# Nanobody substitutions against a winged helix-turn-helix domain

The site on this winged helix-turn-helix domain posed a problem of mixed chemistry. Its largely helical surface combined charged, polar and hydrophobic groups, so a binder had to bury nonpolar area without leaving charges stranded away from water.

Target sequence: MAEKKAAEKKVAEKTTAAKKKTTTKKSVAKKSEVLVDAENAGFRAGDVYQALSAVGTALSVAELAEKTGKTEAEVLLGIGWLLKEGKVKGLEGKVVLA

Starting nanobody: QVQLQESGGGLEQAGDSLRLSCAASGLTLSKYTAGWFRQAPGKEREFVAYISSNGGSTYYTNSVKGRFTISRDNAKNTVYLQMNSLKPEDTAVYYCARGKRGGWMPDDDLVDYWGQGTQVTVSS

In silico complex, binder last:
Amino acid sequence: MAEKKAAEKKVAEKTTAAKKKTTTKKSVAKKSEVLVDAENAGFRAGDVYQALSAVGTALSVAELAEKTGKTEAEVLLGIGWLLKEGKVKGLEGKVVLA
Amino acid sequence: QVQLQESGGGLEQAGDSLRLSCAASGLTLSKYTAGWFRQAPGKEREFVAYISSNGGSTYYTNSVKGRFTISRDNAKNTVYLQMNSLKPEDTAVYYCARGKRGGWMPDDDLVDYWGQGTQVTVSS
């Protein structure tokens, strides 16, 4: 557990690709570890917002999970925040910037 | 008095580095999400960087990724912004901010305390 300064945003993006993220295809792995608080919800909203901004088109929850490296549960937490703030809207089962 | 106090701003040349500090007095930073915004002349204030209460998560606007690093020292009730590879486009007043109940801070509606701002000027 190297205790380096973890200020590498690009490294964090790379590690999400190497993490145990392939589980999004499984139906058994329920979101058992989603931290439910305002701080986590806000960061997940940021993840979703940046992904939508980078693509410029509507994305599904699964596509957002893949692009952000987060679970679908985490993505939904962020989507809920953004919906409440009026920054995204639903479009045919997908999510798009409002 | 309750306030966030920025320091470390100044005049720099393109390519230089500068470190901003934000110390809180009369309020706790260490249990809240904190961040930096900036406002260039004639423009709206924009999000720069955001750090979780324990420092485990950071978030940056695209134009500063790889160049700026936000950090915090909770024992000192202080947040920092290390700005490397400065560009003239980074010229702005930089504001320290504390988020409402740890909220996401790219939108200033989610800020409950603002600092007074510190000027950073980057010449070519």

All structures were models, and every statement about binding came from a computed assessment of the interface, not from a measurement. Numbering runs sequentially along each chain, without an antibody scheme. Each candidate was built on and compared with the baseline, the best design up to that point.

## Tyr59 to Gln and Trp104 to Glu

The starting nanobody could not be placed reliably on the target, so neither Tyr59 in CDR2 nor Trp104 in CDR3 had known partners. Exchanging these aromatics for polar residues decreased predicted affinity, and the placement remained uncertain.

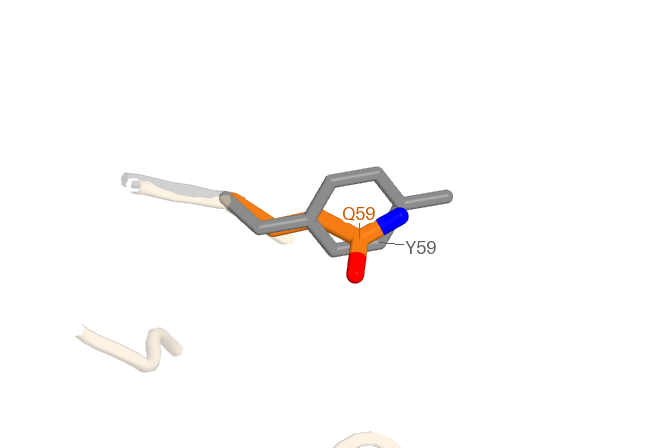
Tyr59 to Gln, with the old binder overlaid on the new pose, the old side chain gray and the new one orange; target residues, blue in close-ups, are too distant to appear. These views use one predicted model apiece and draw its polar contacts as dashes; the discussion ignores those that don't recur across predictions.

## Ser57 to His and Gly103 to Glu

This candidate put an imidazole in CDR2 and a carboxylate in CDR3, replacing small residues with no assignable contacts. The calculation disfavored it, and no dependable pose emerged to explain why.

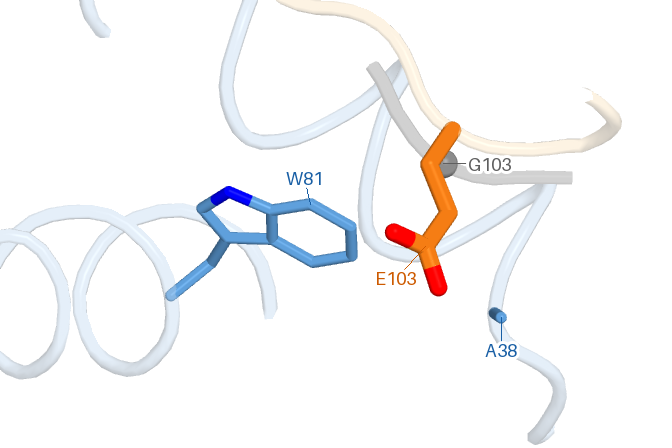
Gly103 to Glu, with target Ala38 and Trp81.

## Thr33 to Asp and Gly102 to Ile

CDR1 received a negative charge and CDR3 a branched hydrophobe, again at positions without established partners. The pair underperformed in silico, with the binding mode still unresolved.

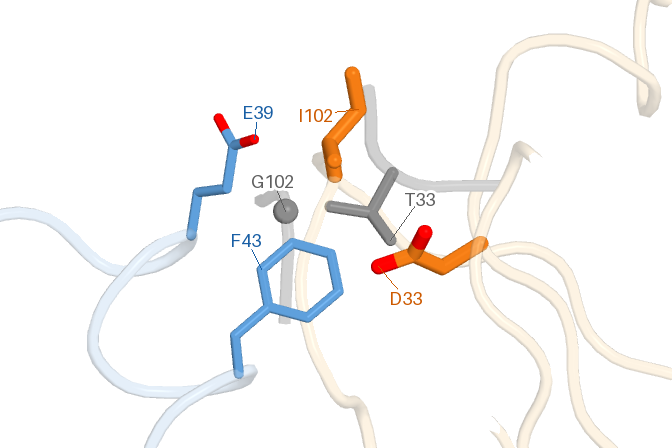
Gly102 to Ile and Thr33 to Asp, with target Glu39 and Phe43.

## Ser52 to Lys and Gly103 to Asn

Ser52 in CDR2, whose contacts were unknown, became a long cation, while Gly103 in CDR3 gained an amide. The result was a predicted loss, with no trustworthy interface to interpret.

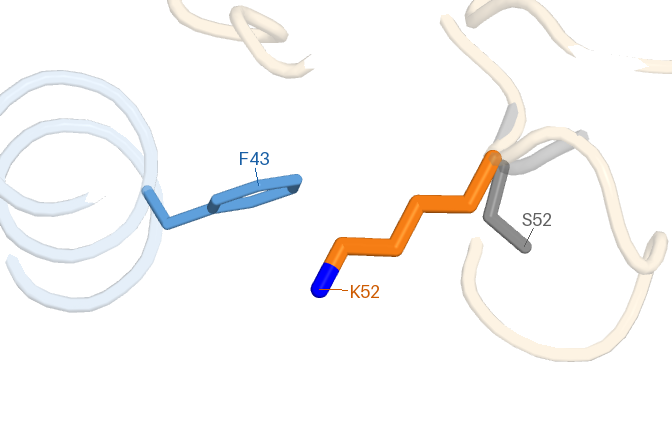
Ser52 to Lys near target Phe43, with the old binder overlaid on the new pose.

## Ser52 to Leu and Ser57 to Met

Both CDR2 serines, still without defined partners, became hydrophobic. This was computed to be unfavorable, and the added nonpolar surface did not settle the pose.

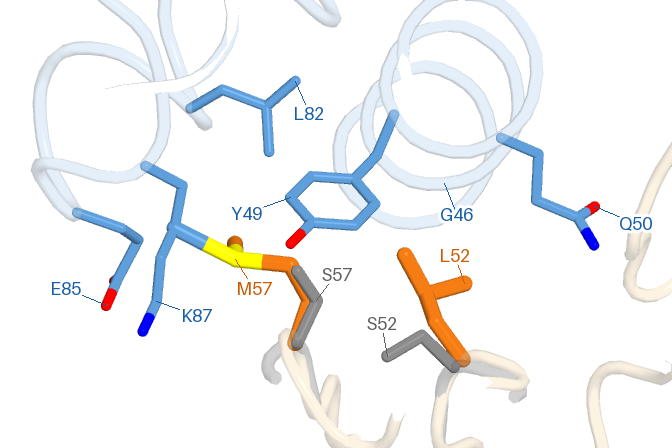
Ser57 to Met and Ser52 to Leu, with the old binder overlaid on the new pose and target residues including Tyr49, Gln50 and Leu82.

## Ser52 to Glu and Tyr59 to Met

An acid and a flexible hydrophobe replaced two CDR2 residues of unknown role. Predicted affinity decreased, and the orientation stayed too doubtful to blame either.

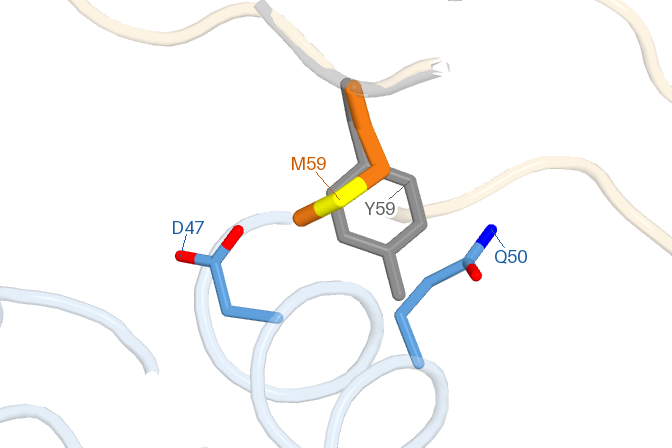
Tyr59 to Met near target Asp47 and Gln50, with the old binder overlaid on the new pose.

## Thr33 to Asn and Ile51 to Leu

These milder substitutions, in CDR1 and CDR2, removed beta branching from residues with no assigned contacts. They were disfavored by the calculation and gave no credible pose, leaving the starting design as the baseline.

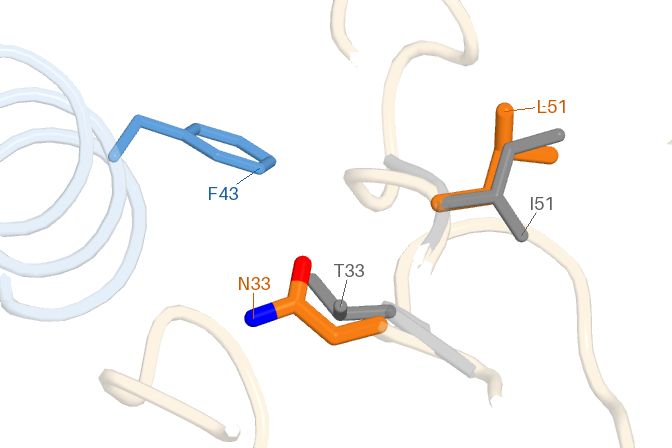
Thr33 to Asn and Ile51 to Leu near target Phe43, with the old binder overlaid on the new pose.

## Tyr32 to Asn and Tyr59 to Leu

Tyrosines in CDR1 and CDR2, neither with known partners, gave way to smaller residues. The candidate showed a large predicted gain and became the baseline.

A defined interface appeared. Leu59 lay against the target's Phe43, Gly46 and Gln50, while Asn32 only grazed target Glu39. Glycine leaves a shallow hollow on a helix, which a compact hydrophobe could plausibly fill, although the contribution of Asn32 was not separated out.

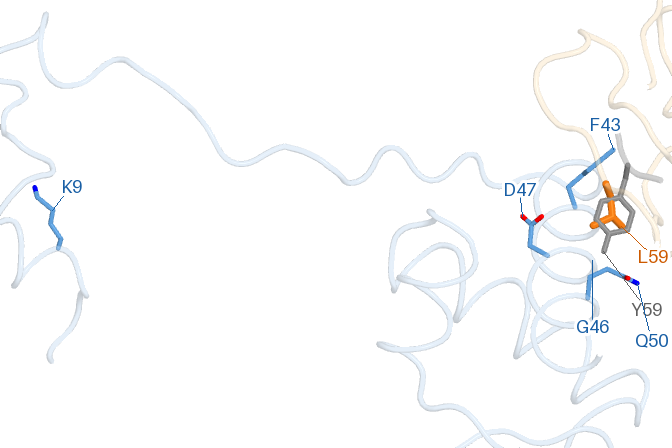
Tyr59 to Leu, with target residues including Phe43, Gly46 and Gln50.

## Ser57 to Asp and Leu59 to Ile

In CDR2, Ser57 touched target Phe43 and hydrogen-bonded to target Arg44, while Leu59 covered the patch around target Gly46. Replacing both increased predicted affinity, and the pair was carried forward.

Asp57 kept the Phe43 contact and formed a salt bridge with Arg44. Ile59 stayed against Phe43 and Gly46 but left target Gln50, which the nanobody's framework Phe47 now touched. Charge pairing was a likely benefit, though the repacking may also have helped.

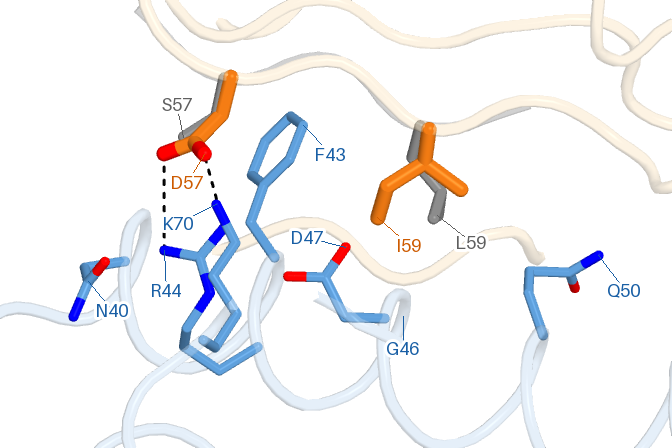
Leu59 to Ile and Ser57 to Asp, with target residues including Phe43, Arg44 and Gly46.

## Asp57 to Tyr and Ile59 to Val

Asp57 had paired with target Arg44, and Ile59 had rested on target Phe43 and Gly46. With tyrosine and valine in their places, predicted affinity fell sharply.

The pose became unreliable. Tyrosine could not form the salt bridge and valine offered less packing surface, so either or both may have been responsible.

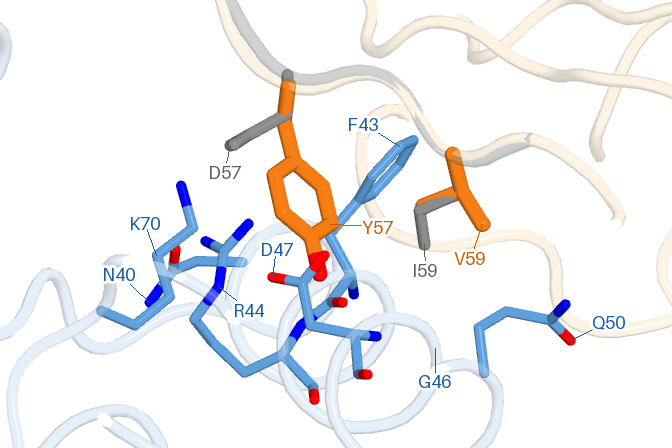
Asp57 to Tyr and Ile59 to Val, overlaid on the earlier pose, with target residues including Phe43, Arg44 and Gly46.

## Thr33 to Ser and Asp57 to Glu

Thr33 in CDR1 hydrogen-bonded to target Glu39 and touched target Phe43, while Asp57 engaged Phe43 and Arg44. These conservative substitutions underperformed in silico.

Ser33 kept the Phe43 contact but lost the hydrogen bond, and Glu57 reached target Lys70 as well as Arg44. Nanobody Trp104 and Pro106 picked up target Gln50 and Tyr49 respectively, while Phe47 left Gln50. The extra salt bridge perhaps could not repay the lost hydrogen bond and the cost of ordering a longer side chain.

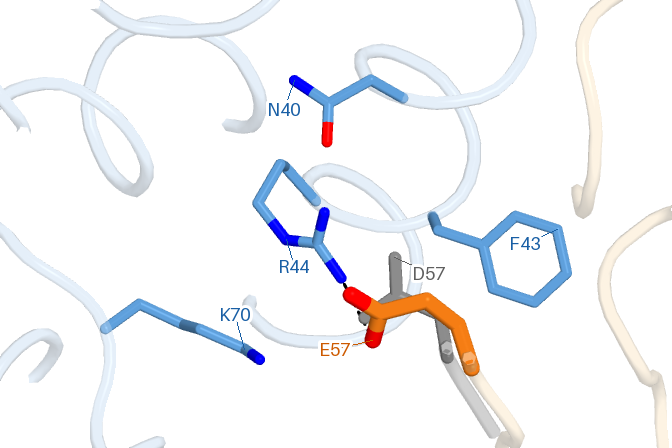
Asp57 to Glu, with target Asn40, Phe43, Arg44 and Lys70.

## Ser53 to Ala and Ile59 to Thr

Ser53 in CDR2 hydrogen-bonded to target Glu39 through both backbone and hydroxyl, and Ile59 covered target Phe43 and Gly46. The candidate gave a large predicted loss.

Ala53 retained only the backbone bond. Thr59 touched the same residues as isoleucine, and framework Asn62 gained contact with target Gln50. The likely costs were a hydroxyl removed from beside a carboxylate and another introduced against a nonpolar patch, in unknown proportions.

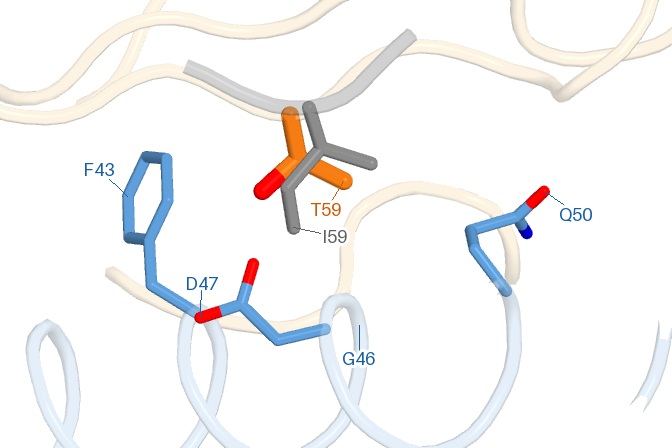
Ile59 to Thr, with target Phe43, Gly46, Asp47 and Gln50.

## Leu29 to Ser and Leu110 to Ala

Neither Leu29 in CDR1 nor Leu110 in CDR3 touched the target consistently. Shrinking both was favored by the calculation, and this became the baseline.

The new residues made no persistent target contacts either, so contacts did not explain the result. An effect on loop shape was possible.

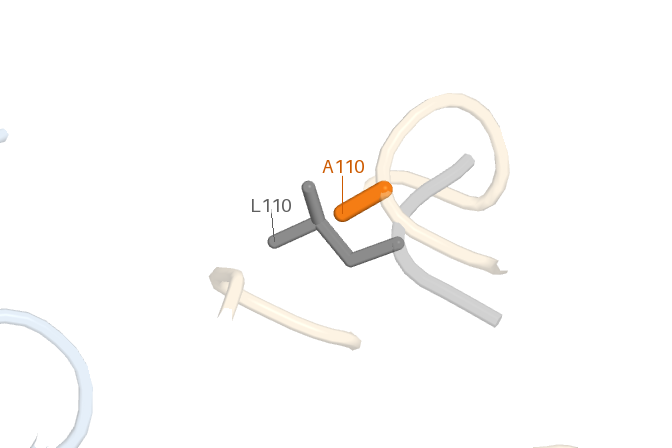
Leu110 to Ala, with no target residue near enough to draw.

## Ile51 to Leu and Ser53 to Thr

In CDR2, Ile51 only brushed target Phe43, whereas Ser53 hydrogen-bonded to target Glu39. Substituting both was computed to be unfavorable.

Leu51 remained marginal, and Thr53 kept the hydrogen bonds while adding packing against Glu39. The contacts offered no clear cause, though altered branching might have strained the loop.

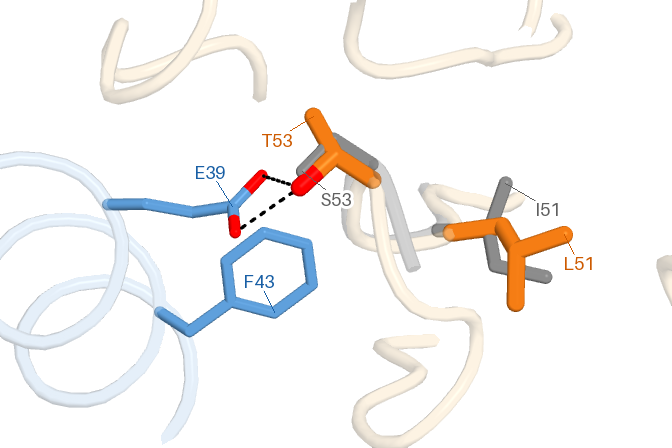
Ser53 to Thr and Ile51 to Leu, with target Glu39 and Phe43.

## Tyr50 to Trp and Asp107 to Asn

Tyr50 in CDR2 lay against target Phe43. Asp107 in CDR3 formed a salt bridge with target Lys87 but also sat near the like-charged target Glu85. Predicted affinity was essentially unchanged by the substitutions, so the baseline stood.

Trp50 preserved the aromatic contact, Asn107 had no lasting partner, and nanobody Pro106 met target Tyr49. Removing an attraction and a repulsion together may have roughly balanced out.

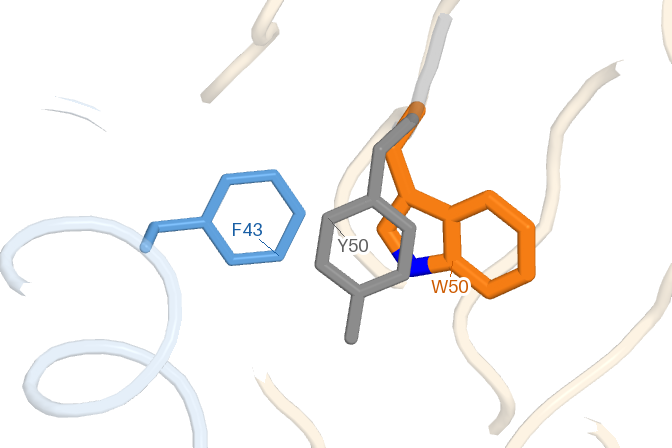
Tyr50 to Trp, with target Phe43.

## Ile51 to Trp and Asp57 to Tyr

Large aromatics replaced Ile51, at the fringe of target Phe43, and Asp57, the partner of target Arg44. The calculation strongly disfavored this candidate.

No reliable pose survived. Both candidates carrying Tyr57 had now lost their placement, implicating added bulk or the missing salt bridge, although Trp51 could also have distorted CDR2.

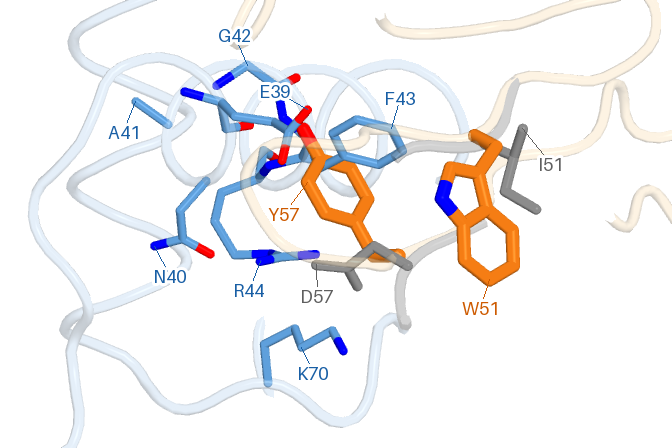
Asp57 to Tyr and Ile51 to Trp, overlaid on the earlier pose, with target residues including Glu39, Phe43 and Arg44.

## Arg101 to Tyr

Arg101 in CDR3 had no persistent contact with the target. The tyrosine variant outperformed the baseline in silico and replaced it.

Tyr101 leaned against target Glu39. As a lone substitution, it could be credited with the predicted gain, probably because its ring supplied a packing surface where the flexible arginine had found no stable partner.

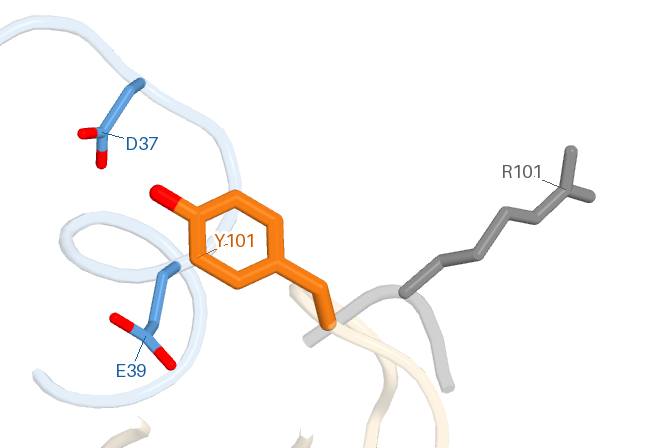
Arg101 to Tyr, with target Asp37 and Glu39.

## Ile59 to Tyr

Ile59 by now touched the target's Phe43, Gly46 and Asp47. Restoring the original tyrosine caused a large decrease in predicted affinity.

Tyr59 still met Phe43 and Gly46 and hydrogen-bonded to target Gln50, but the pose shifted. Nanobody Tyr60 and Lys65 gained hydrogen bonds to Gln50, and Thr33 one to target Glu39. Meanwhile, framework Phe47 lost Gln50, and Asn62 lost both the Gln50 backbone and target Ala54. The ring was probably too bulky for the close fit isoleucine allowed, and the new hydrogen bonds did not compensate.

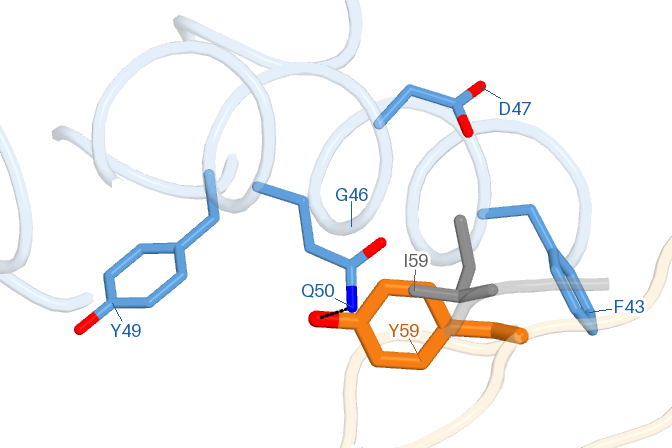
Ile59 to Tyr, with target Phe43, Gly46, Asp47, Tyr49 and Gln50.

## The resulting design

The best design carried Ser29, Asn32, Asp57, Ile59, Tyr101 and Ala110. It far outperformed the start in silico and had a confidently modelled interface.

Final nanobody: QVQLQESGGGLEQAGDSLRLSCAASGLTSSKNTAGWFRQAPGKEREFVAYISSNGGDTIYTNSVKGRFTISRDNAKNTVYLQMNSLKPEDTAVYYCARGKYGGWMPDDDAVDYWGQGTQVTVSS

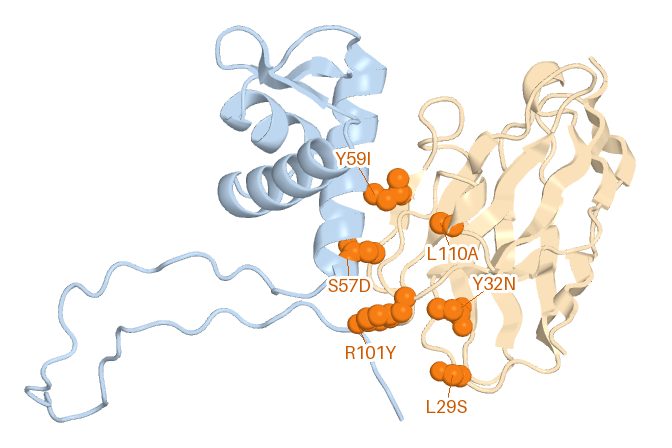
The final complex, with the target pale blue, the nanobody pale orange and the side chains that differ from the start as orange spheres.

## What the predictions favored at this site

The interface centered on target Phe43, surrounded by nanobody Thr33, Tyr50, Ser52, Asp57 and Ile59. At position 59, the predictions favored a medium-sized aliphatic residue, isoleucine or leucine, over target Gly46. Tyrosine was strongly disfavored on its own, while valine and threonine appeared only in disfavored pairs.

Around that center, the favored design placed a short acid at 57 for target Arg44, and a serine at 53 and an aromatic ring at 101 for target Glu39. Trp104 covered the target's Ala45, Gly46, Tyr49, Trp81, Leu82 and Lys87, suggesting a need for a large hydrophobe, though this was never tested alone. Framework Phe47 and Asn62 engaged target Gln50, while the salt bridge from Asp107 to target Lys87 appeared dispensable.

The calculations argued against bulky rings at 59 and probably 57, and against giving up the hydrogen bonds of Ser53. They favored preserving the close fit around target Phe43 and Gly46 over adding polar contacts at its expense.